The target is a bacterial NodB homology domain-containing protein.

Target sequence: MMILSIDVEDYFMVAALSKVVKRADWGRYPLRVEQNTRRVLDILDKAASRSHAPGASSPLQSATFFCLGWVGERCPALIREIHSRGHEVACHGYDHQMITAMTPGEFRQDIRKAKAILEDITGRQVVGYRAPSYSITRKNLWALEILAEEGFLYDSSVFPVHHDLYGMPHAPRVPFVFSCNGGGTPEFLPLPESIGAPGPCSSPLSTGAACNSLPLYSTPPPHCPGACRAPYSPLPQGEGQDEGKAVQHKSATHPPGPSHTMAARANKPWNLLEFPLSTLRIFGQNIPVAGGGYFRAFPLWFTRWAQTRTVRQTGSPFIFYLHPWELDPEQPRVKGLSTRSSFRHYLNLHKTESRLRQFLRGQTITSLRAALLNRQ

Starting minibinder sequence: MSFLKRFLEAYFEFFEGKENISVEEFEKTIKEFYEEMREAHEKYGDGGEPPTDEDLKEAIEQYKKYLN

Folding the sequences together gives this model.
């Protein structure tokens, strides 16, 4: 099983072009994101029809589309089409601004604006976030608290690699929980082992820190039938552990008052699910292999090998990412890139569509939201 | 340049002064990769050449040079 995610951006919006393409000038570039995203949607529809035998039914042919609010604002029909074809619409911020370039207040306004635009178009709650250029790092963990406060259930911005612009090399390589118990740096908690089981499990299972090494996807295929009808009322993640200890200290001599409102808001506990991008671990290094330029740089059999080995290493589904512009060899070339950036951006664009069609053959494809629901 | 050599060169630079893996452990691991990659090429071959026996030998010799 694979989790497929699409970062809905146009060719001129990438970080590598930020020095030569200003956001104020985006409106002057020919938009190609609609046609390229529809190309992805058509590929997914064809993969779904090939995966089903007559009489067999599988709702697992869906993906997550991380959409910019800027794109939603100008191309609302595209966002409706993603939703109407059965895919998850998730948030990619408003205009592809890196979190490193924003204050906490600016970040809050950015995601609030983008989330509202996407929800107004689809009529559905947006629960997932992915930062532009994977720009959540240890330097801006405050963004995770803001995501939780603004009603997001999961983040998929962590890339557990070493990199100059992004990366969180010490983060877990499997889904986990960011957990914060009253200010300070959040912890990386493993997901409870049984929360990945579908059905009548109305109580989340909390694993102690000593027992938290097991993957949530340890069963053979995750249950898809009936997972959409999963019972509600699992305990919030991070609450079941040490509840007795926390309770023993609650009777402070300081009754509630106006000053408590400010302090309580600054120190509220929060949790946020994390779906890190998949990496292959070789010789003590985390190697990016799961999409984007890496998918274009290597032949398909290598990506399939890397997928098989990564899934074996982690016991978790392969989280793959791609941009619609990567399918577009006819995109305008933007001058002013370094030779290296130009090579990386334009490499093998003419091969991407055929590789993607072949890559999806014989695979069960799911979205991050569907993976989340199967846990509940 | 062979695929296996390009793969190792792209990723060797990201060793952060980590533990030295013995030549024997490297050989065992890279032979396992070689066999798996050839199997993947047979099953999913969409183009390009699989790693060859010469590629495997070169990768092992490259690692020996890296340790020196």

Every structure described here, and every rise, fall or lack of change in binding, is computed rather than measured.

What happens when we change the binder's tyrosine 44 to leucine? Predicted affinity stays about the same, and the starting design remains the running best. From the binder's second helix, Tyr44 lies against the target's Trp301 and Arg304 and hydrogen-bonds to that arginine. Leucine touches both but cannot form the hydrogen bond, which suggests that the bond is dispensable here.

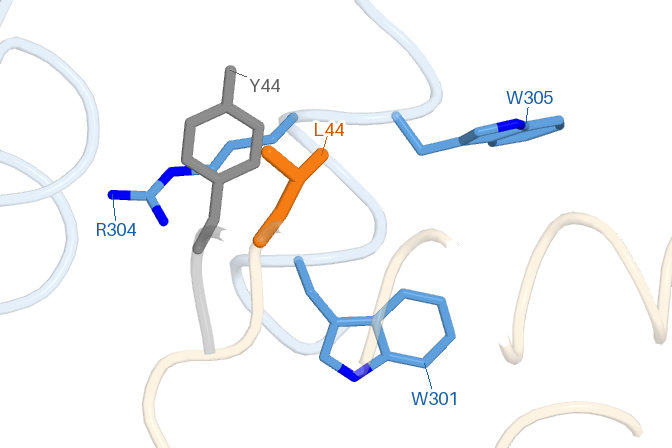
Tyrosine 44 to leucine, with the old side chain in gray, the new one in orange, and the target's Trp301, Arg304 and Trp305 in blue. Dashes in these pictures mark polar contacts in a single prediction; a bond that most other predictions lack is treated as absent in the text.

Does changing glutamate 32 to glutamine make a difference? Computed binding holds level, and the replacement is not kept. Glu32, also in the second helix, forms a salt bridge with the target's Arg309. Glutamine is similar in size but uncharged and only grazes the arginine, so this ion pair appears to contribute little.

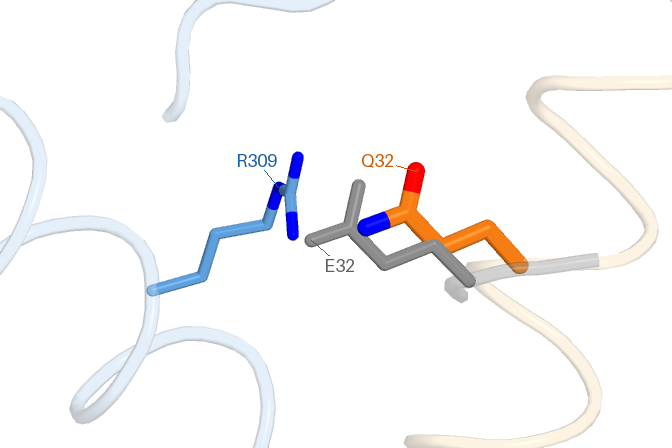
Glutamate 32 to glutamine, beside the target's Arg309.

And glutamate 32 to lysine? This variant also ranks alongside the running best, so Glu32 stays. Lysine brings a positive charge that could repel the target's Arg309, but it makes no lasting contact with the target. Its flexible side chain may simply turn toward water.

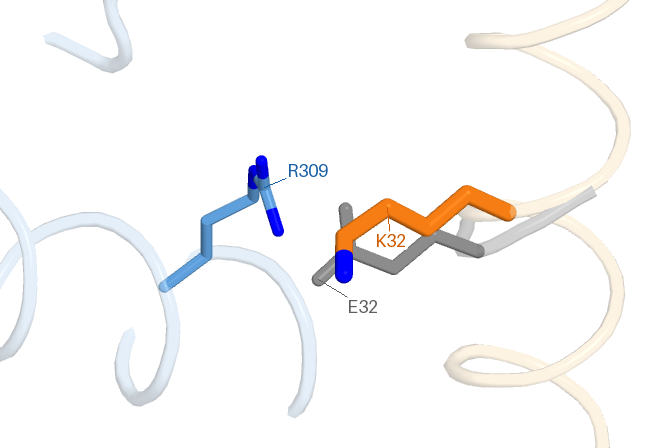
Glutamate 32 to lysine, with the target's Arg309.

How does the design respond to changing aspartate 46 to phenylalanine? Predicted affinity falls sharply, and the replacement is dropped. In the loop after the second helix, Asp46 rests against the target's Leu300 and hydrogen-bonds to its backbone. With phenylalanine, the binder can no longer be placed reliably on the target. A bulky, nonpolar ring may suit this loop poorly, though there are no dependable new contacts to confirm it.

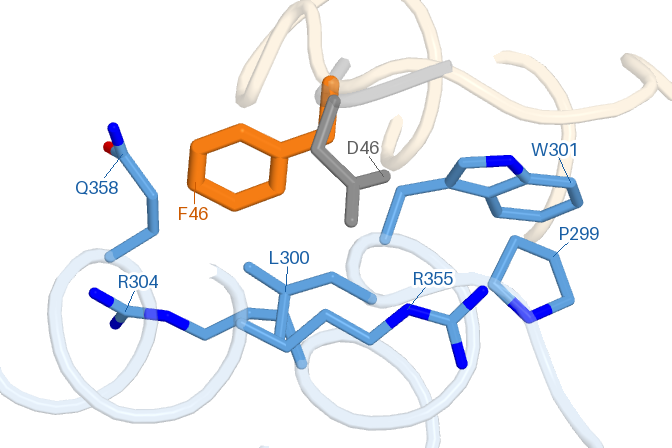
Aspartate 46 to phenylalanine, with target residues including Leu300, Trp301, Arg355 and Gln358.

What comes of changing methionine 37 to aspartate? The variant scores far below the running best and is set aside. Met37 reaches from the second helix into an aromatic cluster formed by the target's Trp301, Phe302 and Trp305, whereas the aspartate variant has no trustworthy bound arrangement. A likely reason is that this site wants a nonpolar side chain, since pulling a carboxylate out of water without a partner is costly.

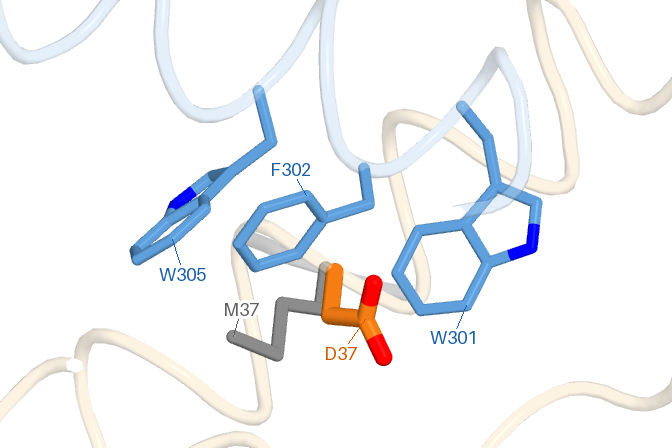
Methionine 37 to aspartate, overlaid on the earlier design's pose near the target's Trp301, Phe302 and Trp305.

What about glycine 47 to leucine? Computed binding goes down, so the glycine stays. Gly47 has no stable contact with the target, while leucine reaches the target's Gln358. Other contacts shift too: the binder's Phe7 loses the target's Trp305, and the target's Trp301 trades the binder's Tyr44 for Asp46. Glycine allows backbone shapes that leucine disfavors, so the added contact may come at the price of a strained loop.

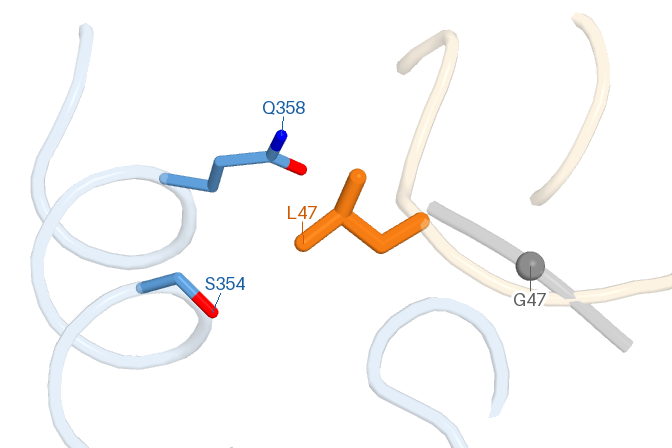
Glycine 47 to leucine, with the target's Ser354 and Gln358.

Where does changing phenylalanine 14 to tryptophan leave the design? It ranks about where it did, and the step is not carried forward. Phe14, in the first helix, only brushes the target's Gln285, and tryptophan makes a similarly faint contact with the target's His162. The larger ring seems to find no snug site for its extra surface.

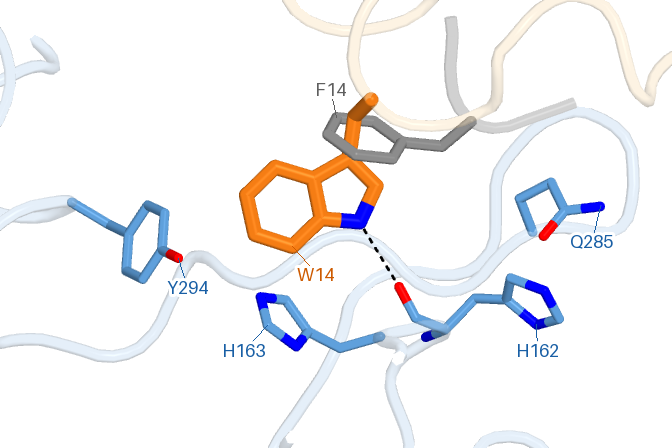
Phenylalanine 14 to tryptophan, among the target's His162, His163, Gln285 and Tyr294.

What does changing alanine 10 to leucine do? Predicted affinity rises, and this variant becomes the running best. Ala10, in the first helix, makes no lasting target contact, but leucine reaches the target's Ile287, Tyr294 and Phe298. Covering this hydrophobic patch probably explains the gain, because it shields nonpolar surface from water. A new salt bridge between the binder's Glu13 and the target's Arg340 may also help.

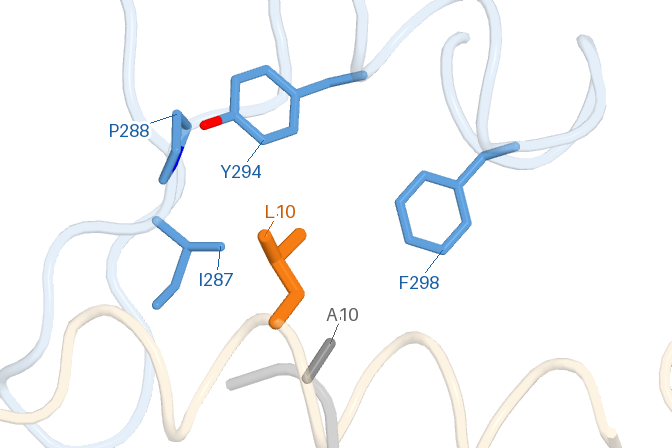
Alanine 10 to leucine, with the target's Ile287, Pro288, Tyr294 and Phe298.

With Leu10 in place, how does glutamate 13 to arginine fare? It is predicted to impair binding severely, and Glu13 is retained. In the running best, this first-helix glutamate forms salt bridges with the target's Arg340 and Arg344. Arginine loses them, finds no steady partner and is probably repelled by the positive patch. Charge reversal was tolerated at position 32, so salt bridges that look alike in a model can differ greatly in importance.

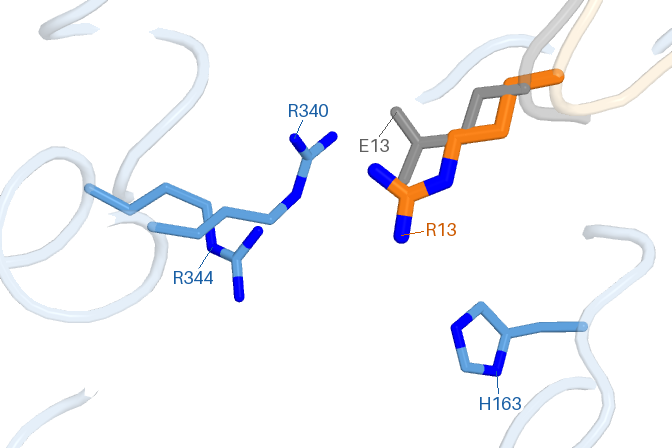
Glutamate 13 to arginine, with the target's His163, Arg340 and Arg344.

Does anything follow from changing phenylalanine 15 to histidine? Computed binding is essentially unchanged, and the running best stands. Phe15 sits in the loop between the helices and leans on the target's Gln285, which the smaller, more polar histidine hardly reaches. That contact seems to carry little weight.

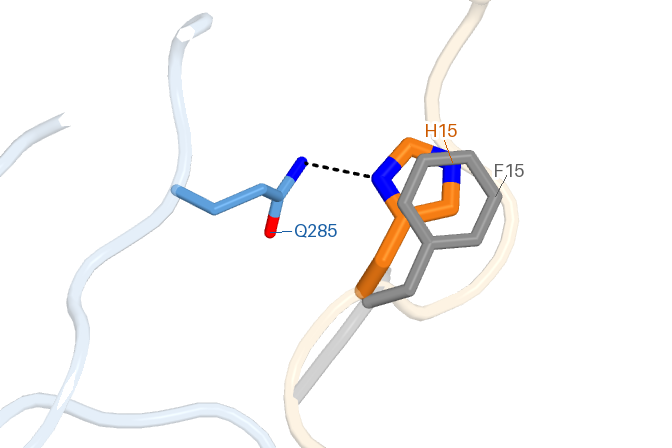
Phenylalanine 15 to histidine, beside the target's Gln285.

What is the effect of changing phenylalanine 3 to asparagine? The variant scores on a par with the running best and is not adopted. Near the start of the first helix, Phe3 touches the target's Phe298, Pro299, Trp301 and Phe302, while asparagine keeps only Pro299 and Trp301. Neighbors may make up the difference, as the binder's Arg6 now meets the target's Phe298 and the binder's Phe7 meets the target's Leu280.

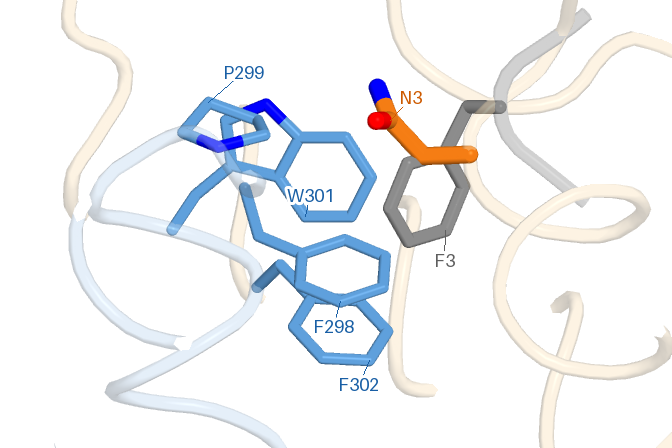
Phenylalanine 3 to asparagine, with the target's Phe298, Pro299, Trp301 and Phe302.

How about phenylalanine 33 to leucine? Computed binding goes up, and Leu33 joins Leu10 in the running best. At this second-helix position, both side chains sit against the target's Ile282, Trp305 and Arg309. Elsewhere, the binder's Tyr11 gains a hydrogen bond to the backbone of the target's Phe283, and the binder's Lys18 is no longer close to the target's like-charged Arg281, although Met37 and Tyr44 in the binder give up some contact. Leucine may let the helix settle more comfortably, but these mixed changes offer no clear explanation.

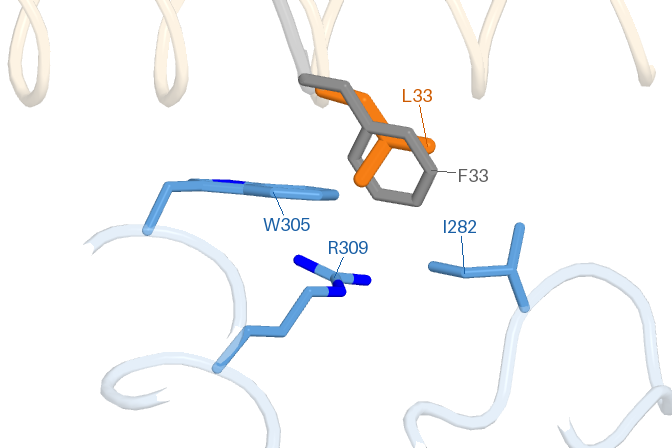
Phenylalanine 33 to leucine, with the target's Ile282, Trp305 and Arg309.

What if we change methionine 37 to glutamine? The design ranks far worse, so Met37 stays. Glutamine is close to methionine in length and touches the same target residues, Trp301 and Trp305, so the contacts alone do not explain the loss. Taken with the aspartate result, it points to polarity as the problem: even a neutral amide seems poorly suited to burial against these rings.

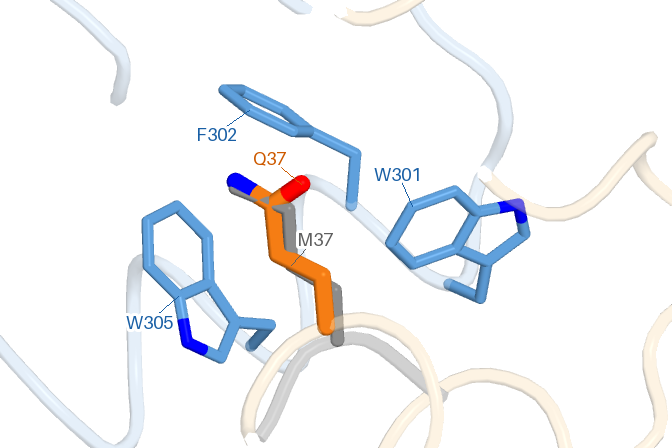
Methionine 37 to glutamine, with the target's Trp301, Phe302 and Trp305.

How does changing phenylalanine 3 to methionine turn out? Predicted affinity hardly moves, and Phe3 remains. Methionine preserves the contacts with the target's Phe298, Pro299 and Trp301 but loses Phe302, which the binder's Met37 picks up again. Since asparagine is tolerated too, position 3 appears not to need an aromatic ring.

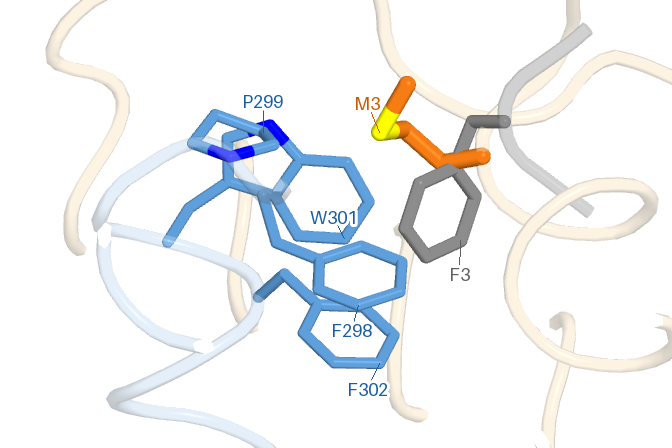
Phenylalanine 3 to methionine, near the target's Phe298, Pro299, Trp301 and Phe302.

What results from changing glycine 48 to glutamate? This step is predicted to improve binding greatly, and the variant becomes the running best. In the loop after the second helix, Gly48 only skims the target's Pro299 and Trp301. Glutamate settles against Pro299, hydrogen-bonds to Trp301 through its own backbone, and forms salt bridges with the target's Lys351 and Arg355. Pairing with these positive charges is the likeliest source of the gain. The binder's Asp46 loses its hydrogen bond to the target's Leu300 along the way, which suggests that the earlier drop with phenylalanine at position 46 involves more than that bond.

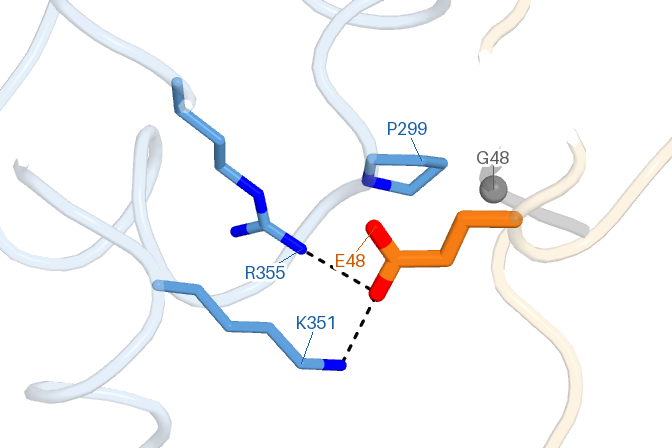
Glycine 48 to glutamate, with the target's Pro299, Lys351 and Arg355.

The best design overall combines alanine 10 to leucine, phenylalanine 33 to leucine and glycine 48 to glutamate. It ranks far better than the start, and its interface is predicted with confidence.

Final minibinder sequence: MSFLKRFLELYFEFFEGKENISVEEFEKTIKELYEEMREAHEKYGDGEEPPTDEDLKEAIEQYKKYLN

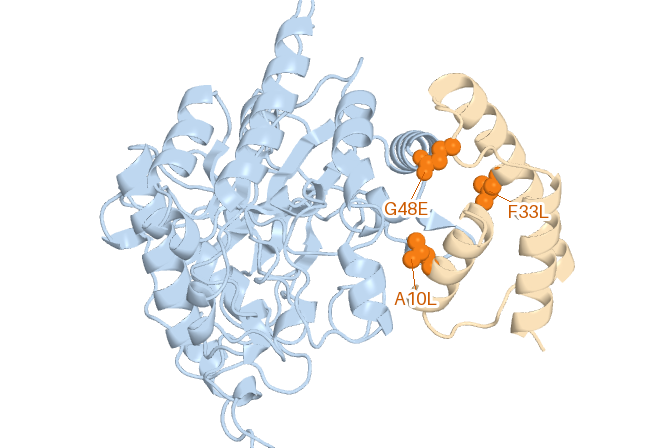
The final complex, with the target in pale blue, the binder in pale orange, and the side chains that differ from the start as orange spheres.

So what does this target want from a binder? The predictions favor nonpolar side chains of moderate size on its hydrophobic surface. The binder's Leu10 covers the target's Ile287, Tyr294 and Phe298, while the binder's Leu33 and Met37 meet the target's Ile282, Trp301 and Trp305. In the final model, the binder's Phe7, Tyr11 and Phe14 extend this packing and its Glu36 pairs with the target's Arg309 and Arg312, though of these only Phe14 was varied.

The predictions also favor acidic side chains facing particular positive patches: Glu13 for the target's Arg340 and Arg344, and Glu48 for the target's Lys351 and Arg355. Binder positions 3, 14, 15, 32 and 44 are more forgiving, at least for the replacements tried. They disfavor a polar or charged residue at binder position 37, a positive charge at 13, and bulky hydrophobic side chains at loop positions 46 and 47.